# Fitting a nanobody to a helix-turn-helix protein

An isoleucine at the end of a helix offers a binder both a greasy side chain and a backbone that can hydrogen-bond. It belongs to our target, an HTH cro/C1-type domain-containing protein from Gammaproteobacteria, and shares the site with other hydrophobic residues and several glutamates. All structures and binding effects here are computed, not measured.

Target: MLNKRFSERLNKELDNIGVPEATAERIEILSKLIKIPKFKAEALLNGITSPDEAVLKTLAQELEVNADWLIGKSDSKSGAH

Starting nanobody: QVQLVESGGGLVQAGGSLRLSCAASGFTQRILRMAWYRQAPGKQRELVAAIYVAGVTNYADFVKGRFTISRGNAKNTVYLQMNSLSVEDTAVYYCATTTRDPGGNAIQYWGQGTQVTVSS

Predicted structure:
């Protein structure tokens, strides 16, 4: 499912940039970063939902990764080349 | 070359204040996160505060509103205003930054640290 690939890539990127692993902190930080309610941020982190287009665009911008990569539609993380 | 230089540490009495600074230079990519960590003797290094590119801040529970992280956007400088210091805050404070390399991988850089000593 694209939801699981998305959540795995999202969580790995948050790990890589140093966002705390503690669940409550990670939810709060993500909620603030992309300006969505905590319950929606939690759903994204747990692979329960996929981001809509606006949320996906914001995530890709804030994490500086390719949006299609993040949602699992591409293997290319960056626009390199 | 990338360089992080901390300053502002020193000896202060309990209840006092210090302001730490970290000047980041040599970065060619946007800095995604700047953070302060601390390490007391015999303890593991722990996050104190972080600030993300969007201005979002995060603080460890032990901060309890006493510290404020801020970013000088024009100079890639991060500050930690430390108020109401106690002996338990005695540690080496490290600046850390996270950026992307040309391949899109996250890279974290560390400063050498600045000593903060709080006396009773």
């Amino acid at each position: 499912m694209l939801n699981k690939r998305f959540s795995e890539r999202l969580n790995k990127e948050l790990d890589n940039i140093g966002v705390p692993e503690a669940t409550a902190e990670r939810i709060e930080i993500l909620s603030k970063l992309i300006k969505i309610p905590k319950f929606k941020a939690e759903a994204l982190l747990n692979g329960i939902t996929s981001p809509d287009e606006a949320v996906l665009k914001t995530l890709a911008q804030e994490l500086e990764v390719n949006a299609d990569w993040l949602i699992g539609k591409s293997d290319s993380k960056s626009g390199a080349h | 070359q990338v360089q992080l230089v901390e300053s502002g540490g020193g000896l202060v009495q309990a209840g006092g204040s210090l302001r730490l600074s970290c000047a980041a230079s040599g970065f060619t990519q946007r800095i995604l996160r700047m953070a302060w960590y601390r390490q007391a003797p015999g303890k593991q290094r722990e996050l104190v505060a972080a600030i993300y590119v969007a201005g979002v801040t995060n603080y460890a529970d032990f901060v309890k509103g006493r510290f404020t992280i801020s970013r000088g956007n024009a100079k890639n400088t991060v500050y930690l205003q430390m108020n109401s210091l106690s002996v338990e805050d005695t540690a080496v404070y490290y600046c850390a930054t996270t950026t992307r390399d040309p391949g899109g991988n996250a890279i974290q850089y560390w400063g050498q640290g600045t000593q903060v000593t709080v006396s009773s």

Numbering runs sequentially along each chain rather than by an antibody scheme. Of the three binding loops, CDR1 starts against target I17, G18 and E64, CDR2 covers target V19, I29, K32 and L33, and CDR3 reaches target E13, N16, I17 and L63. Mutations are always in the binder.

## 1. R100Y

In CDR3, R100 forms a salt bridge with target E13 and hydrogen-bonds to the backbone of target L63, although it lies near the target's positive K77. If R100Y is engineered in, the target is predicted to find the binder a far looser partner. The variant has no reliable placement, so we can only infer that the arginine's charge and reach help anchor it.

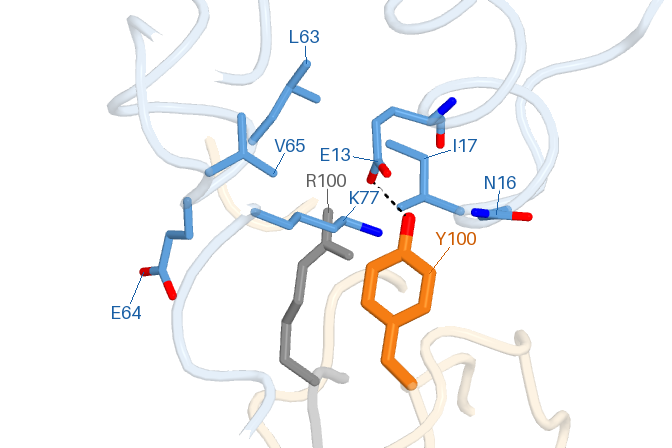
R100Y near target E13, L63 and K77, with the old side chain gray, the new one orange and target residues blue. Throughout, dashed lines are the polar contacts of just the one model drawn; a bond that most other predictions lack is treated as absent in the text.

## 2. R30S

R30 in CDR1 lies against target E64 and pairs with its charge. With R30S, the predicted association seems to hold. Serine hydrogen-bonds to the same glutamate, perhaps making up for the salt bridge. The starting design remains the running best.

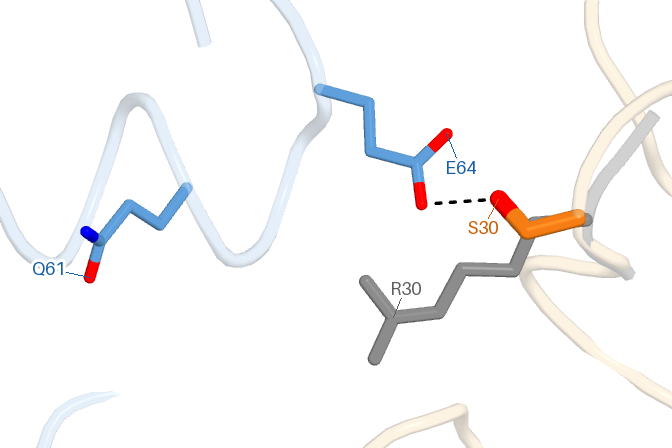
R30S beside target Q61 and E64.

## 3. T98I

T98 in CDR3 rests on target I17. The T98I variant is predicted to bind more strongly than the running best and replaces it. Isoleucine keeps the contact and the branched shape while shedding the hydroxyl, which probably suits a hydrophobic neighbor. Binder L32 and Y52 now also reach target I17, although binder R33 lets go of target G18.

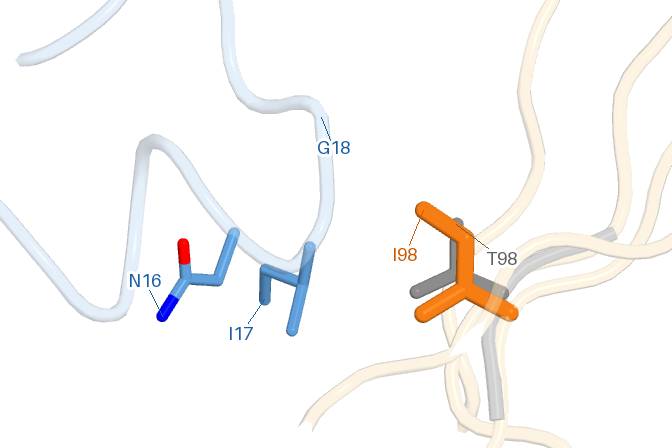
T98I beside target N16, I17 and G18.

## 4. A54N/R100M

A54 in CDR2 grazes target L33 and E62, while R100 holds target E13 and the backbone of L63 and E64. In the model, A54N/R100M renders the binder far less sticky. No dependable complex emerges. Methionine cannot form a salt bridge, making it the likelier culprit, but the two mutations are not separated.

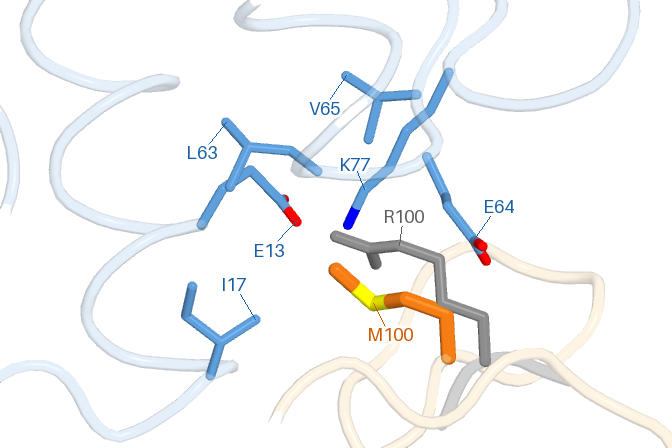
R100M among target E13, L63, E64 and K77.

## 5. Q29R/Y52F

Q29 in CDR1 has no lasting contact. Y52 in CDR2 lies on target I17, V19 and L33 and hydrogen-bonds to the backbone of target G18. Given Q29R/Y52F, the target is expected to find the binder a tighter partner, and both mutations are kept.

Phenylalanine covers target I17, G18 and V19, R29 stays free, and binder N58 gains a hydrogen bond to target E25. The patch may prefer a nonpolar ring, or extra positive charge may suit the acidic site.

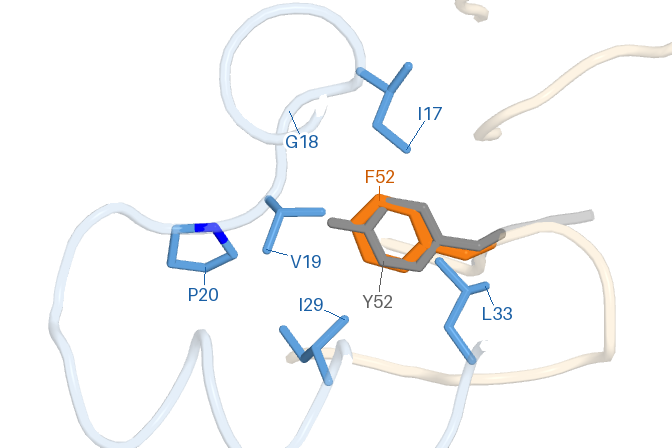
Y52F against target I17, G18, V19 and L33.

## 6. F52M/A54S/R100T/G103N

F52 covers target I17 to V19, and R100 pairs with target E13. A54 and CDR3's G103 only brush target E62 and S78, respectively. With all four replaced, the computed association deteriorates sharply. There is no trustworthy arrangement to inspect, though the result fits the earlier losses of R100.

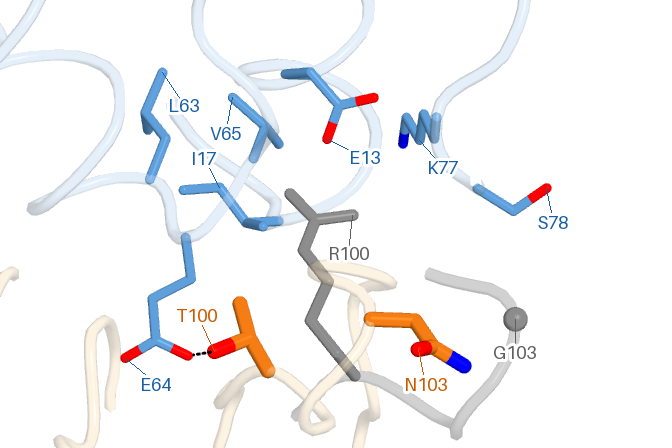
R100T and G103N with target E13, E64, K77 and S78.

## 7. R33N

R33 in CDR1 now only skims target I17 and G18. The R33N variant is predicted to bind less strongly than the running best. Asparagine adds a hydrogen bond to the backbone of target I17, so the contacts do not explain the loss. Removing positive charge may matter.

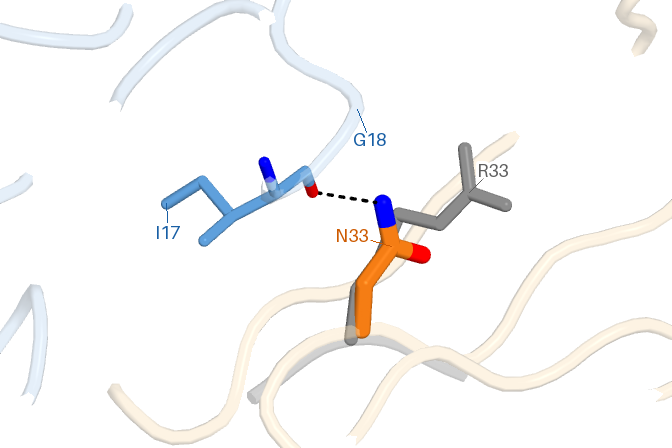
R33N beside target I17 and G18.

## 8. V53S

V53 in CDR2 makes glancing contact with target E62. V53S renders the modelled binder stickier and joins the running best. Serine hydrogen-bonds to that glutamate, and binder F52 gains contact with target L33. A small hydroxyl is plausibly a better neighbor for a carboxylate than valine's methyl groups.

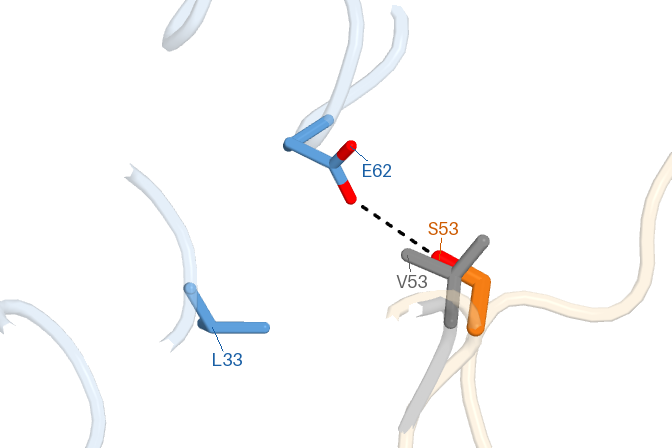
V53S near target L33 and E62.

## 9. A54E/V56Y

In CDR2, A54 lightly touches target L33 and E62, and V56 sits on target I29, K32 and L33. If A54E/V56Y is introduced, the target is predicted to find a much looser partner.

The new glutamate meets target K32 and L33, the tyrosine shifts to target E28 and I29, and binder F52 and N58 lose some packing. Crowding, or charge placed against a leucine, could be responsible.

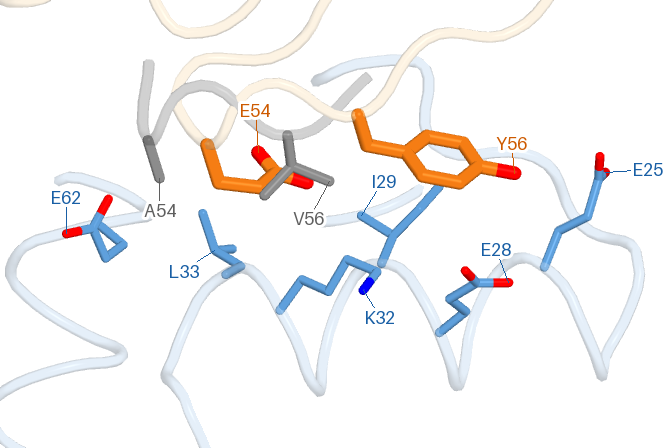
A54E and V56Y with target E28, I29, K32 and L33.

## 10. R100Y

This mutation returns in the current design, where R100 still engages target E13 and the L63 backbone. With R100Y, the predicted association again deteriorates greatly. This time tyrosine can be placed, hydrogen-bonding to target E13 and leaning on target E64. A neutral hydrogen bond apparently cannot replace arginine's salt bridge and backbone contact.

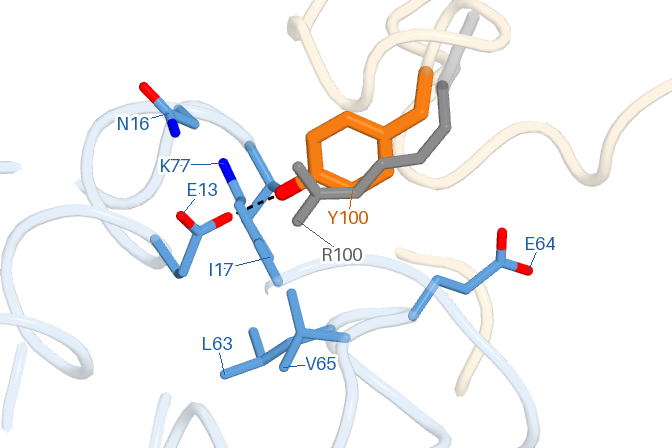
R100Y with target E13, L63 and E64.

## 11. R30P

R30 pairs with target E64 and hydrogen-bonds to the backbone of target Q61 and E62. The R30P variant is computed to bind about as strongly as the running best, which stays unchanged. Proline simply rests against target E64, suggesting, as serine did, that this arginine's polar contacts bring little net benefit.

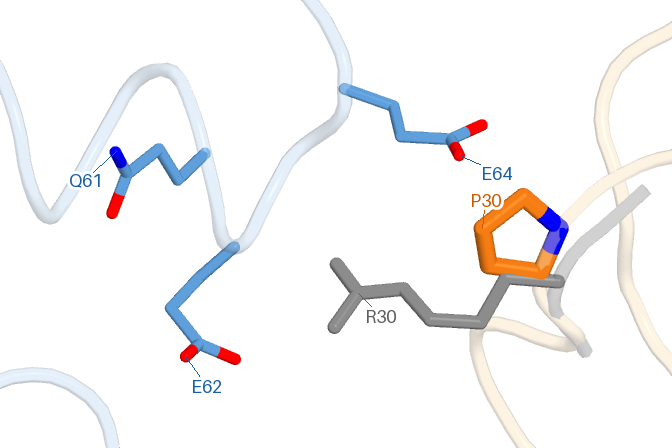
R30P beside target Q61, E62 and E64.

## 12. R30P/V56P/T99S/G103Y

R30 engages target Q61, E62 and E64, and V56 sits on target I29, K32 and L33. In CDR3, T99 has no stable partner and G103 grazes target S78. Together, the four mutations render the modelled binder stickier, and all are carried forward.

P56 keeps valine's contacts, P30 touches target E64, and neither S99 nor Y103 makes a lasting contact. Binder R29 takes over the salt bridge to target E64, while binder A54 settles on target L33. The prolines may stiffen the loops favorably, but no single mutation can be credited.

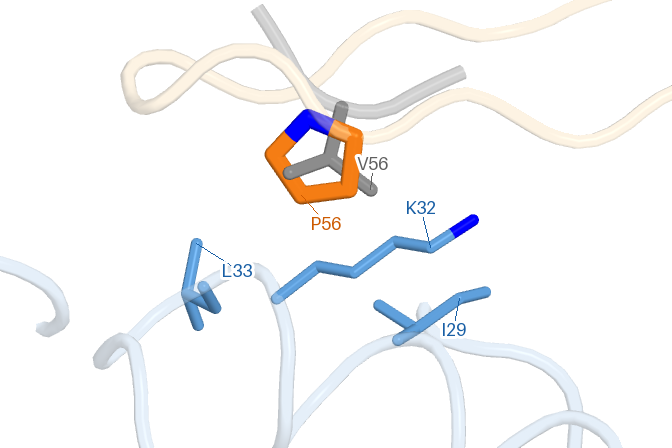
V56P against target I29, K32 and L33.

## 13. F52L

F52 now spans target I17, G18, V19 and I29. If F52L is built in, the target is expected to find the binder a looser partner. Leucine retains only target V19, and binder S53 and A54 lose their holds on target E62 and L33. The broad ring probably both covers the patch and positions its neighbors.

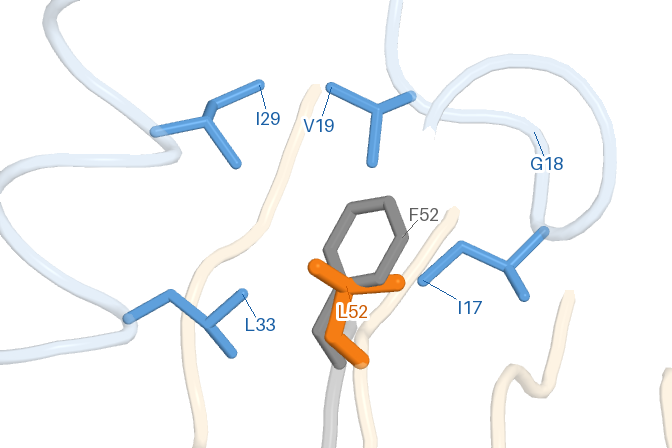
F52L with target I17, G18, V19 and I29.

## 14. R29W/F52P/I98V/A106G

R29 pairs with target E64, F52 covers the hydrophobic patch, I98 touches target I17, and CDR3's A106 touches target N16. With these four mutations, the predicted association deteriorates severely. The variant cannot be positioned reliably. Losing a charge while shrinking three packing side chains probably removes too much interface.

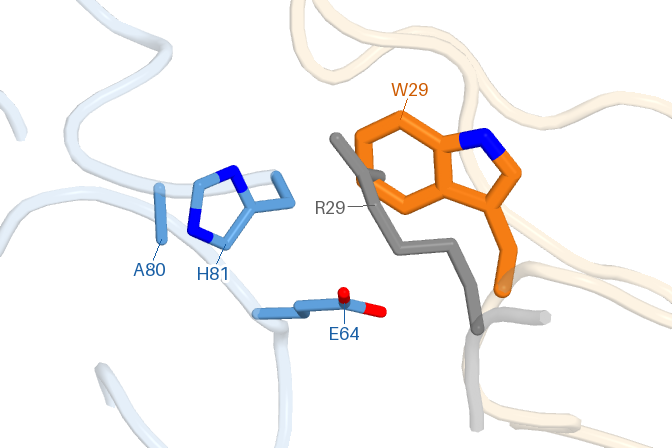
R29W, with the variant laid onto the earlier design's pose, near target E64, A80 and H81.

## 15. I98M

I98 lies against target I17. The I98M variant is predicted to bind less strongly than the running best. Methionine still reaches target I17, but binder L32 no longer does. Hydrophobicity alone seems insufficient, and isoleucine's stiffer, branched shape may organize this cluster better.

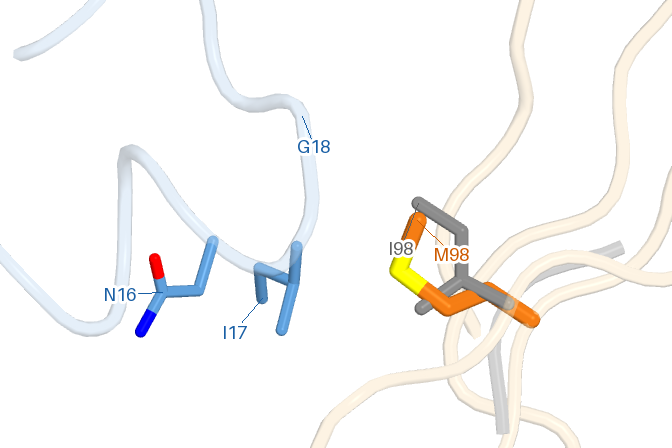
I98M beside target N16, I17 and G18.

## 16. R29N/P30W/L32K/S53K

In CDR1, R29 and P30 meet target E64 and L32 meets target I17, while S53 hydrogen-bonds to target E62. Replacing all four renders the binder far less sticky in the model. N29, W30 and K53 find no steady partners, and the binder's new K32 lies against target E64 instead. The loss probably reflects several broken contacts, which added positive charge does not repay.

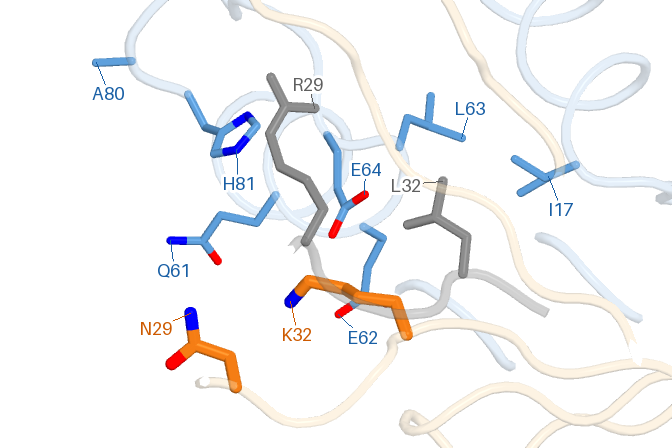
L32K and R29N with target I17, E62 and E64.

## 17. F52L/P102R/I107V/Q108T

F52 covers the hydrophobic patch, whereas P102, I107 and Q108 in CDR3 have no persistent contacts. With these substitutions in place, the target is predicted to find a looser partner. Leucine again keeps only target V19, and the new CDR3 residues stay unengaged. Trial 13 suggests that F52L could account for the decline.

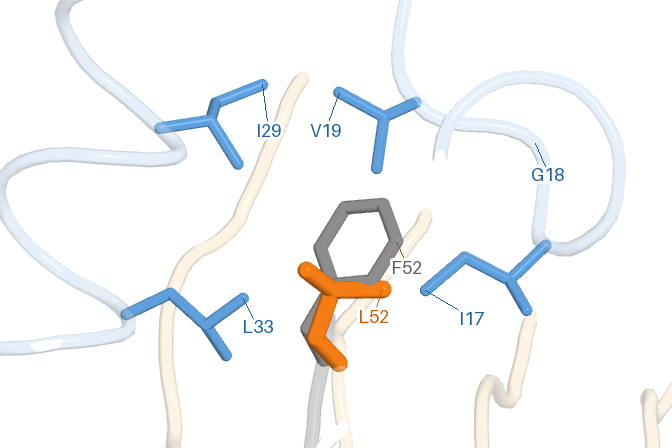
F52L near target I17, V19, I29 and L33.

## 18. R33Q/F52L/P102R/Q108T

R33 rests on target G18, which F52 also covers, and P102 and Q108 are unengaged. With this combination, the computed association seems to deteriorate. Q33 hydrogen-bonds to the backbone of target I17, and L52 touches target I17 and V19, but the R29 salt bridge and S53 hydrogen bond disappear from the binder. The missing ring is again a plausible contributor.

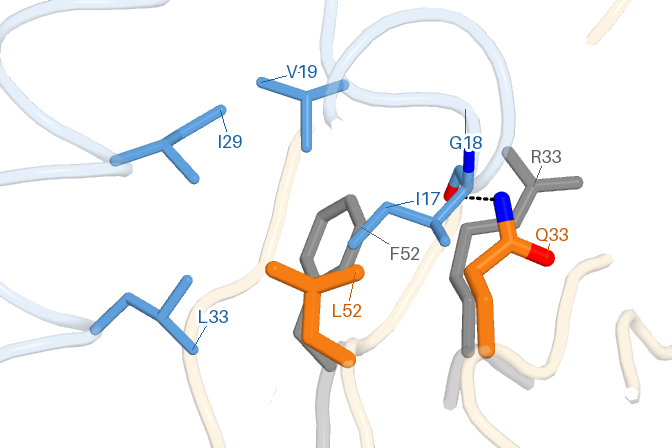
F52L and R33Q with target I17, G18 and V19.

## 19. R29Q/P30R/F52Y/S53V

These mutations restore four starting residues. Beforehand, R29 and P30 meet target E64, F52 covers the patch, and S53 bonds to target E62. The variant is predicted to bind far less strongly than the running best.

R30 resumes its salt bridge to target E64 and Y52 its bond to the target G18 backbone, but Q29 is unengaged and V53 cannot supply serine's hydrogen bond. Undoing the gains of trials 5 and 8 is the likely cause.

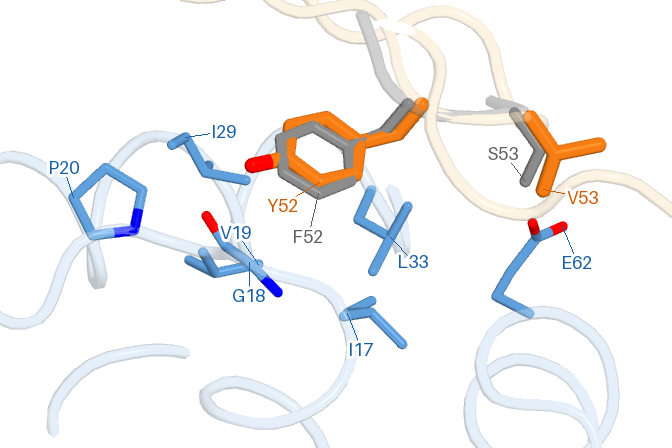
F52Y and S53V with target I17, G18, V19 and E62.

## What this target wants

The overall best is the design from trial 12. It carries Q29R/R30P/Y52F/V53S/V56P/T98I/T99S/G103Y and is predicted to bind far better than the start, with a confidently modelled interface.

Final nanobody: QVQLVESGGGLVQAGGSLRLSCAASGFTRPILRMAWYRQAPGKQRELVAAIFSAGPTNYADFVKGRFTISRGNAKNTVYLQMNSLSVEDTAVYYCATISRDPYGNAIQYWGQGTQVTVSS

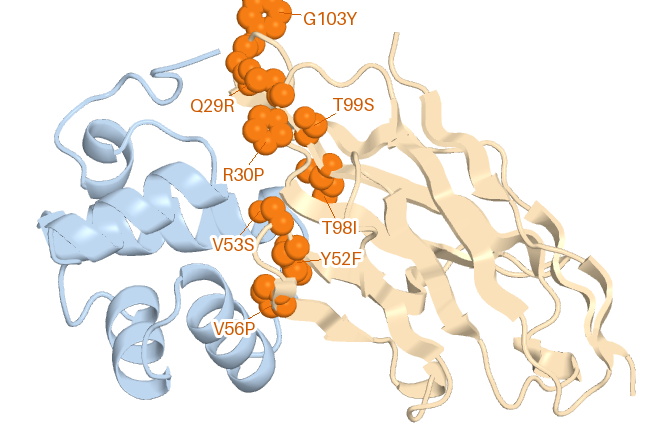
The final complex, with the target pale blue, the binder pale orange and side chains that differ from the start as orange spheres.

The predictions favor a closely fitted hydrophobic center around target I17: phenylalanine at binder position 52 and isoleucine at 98, supported by binder L32. Against target I29, K32 and L33, they favor compact side chains, such as alanine at 54 and proline or valine at 56.

Around this center, they favor partners for the target's glutamates. Arginine at binder position 100, facing target E13, is the clearest case. Serine at 53 suits target E62, and arginine at 29 can pair with target E64, although its benefit is never isolated. Binder position 33 prefers arginine to asparagine, whereas 30 tolerates serine or proline.

The predictions argue against replacing binder R100, trimming F52 to leucine, swapping I98 for methionine, or putting charge and bulk together at 54 and 56.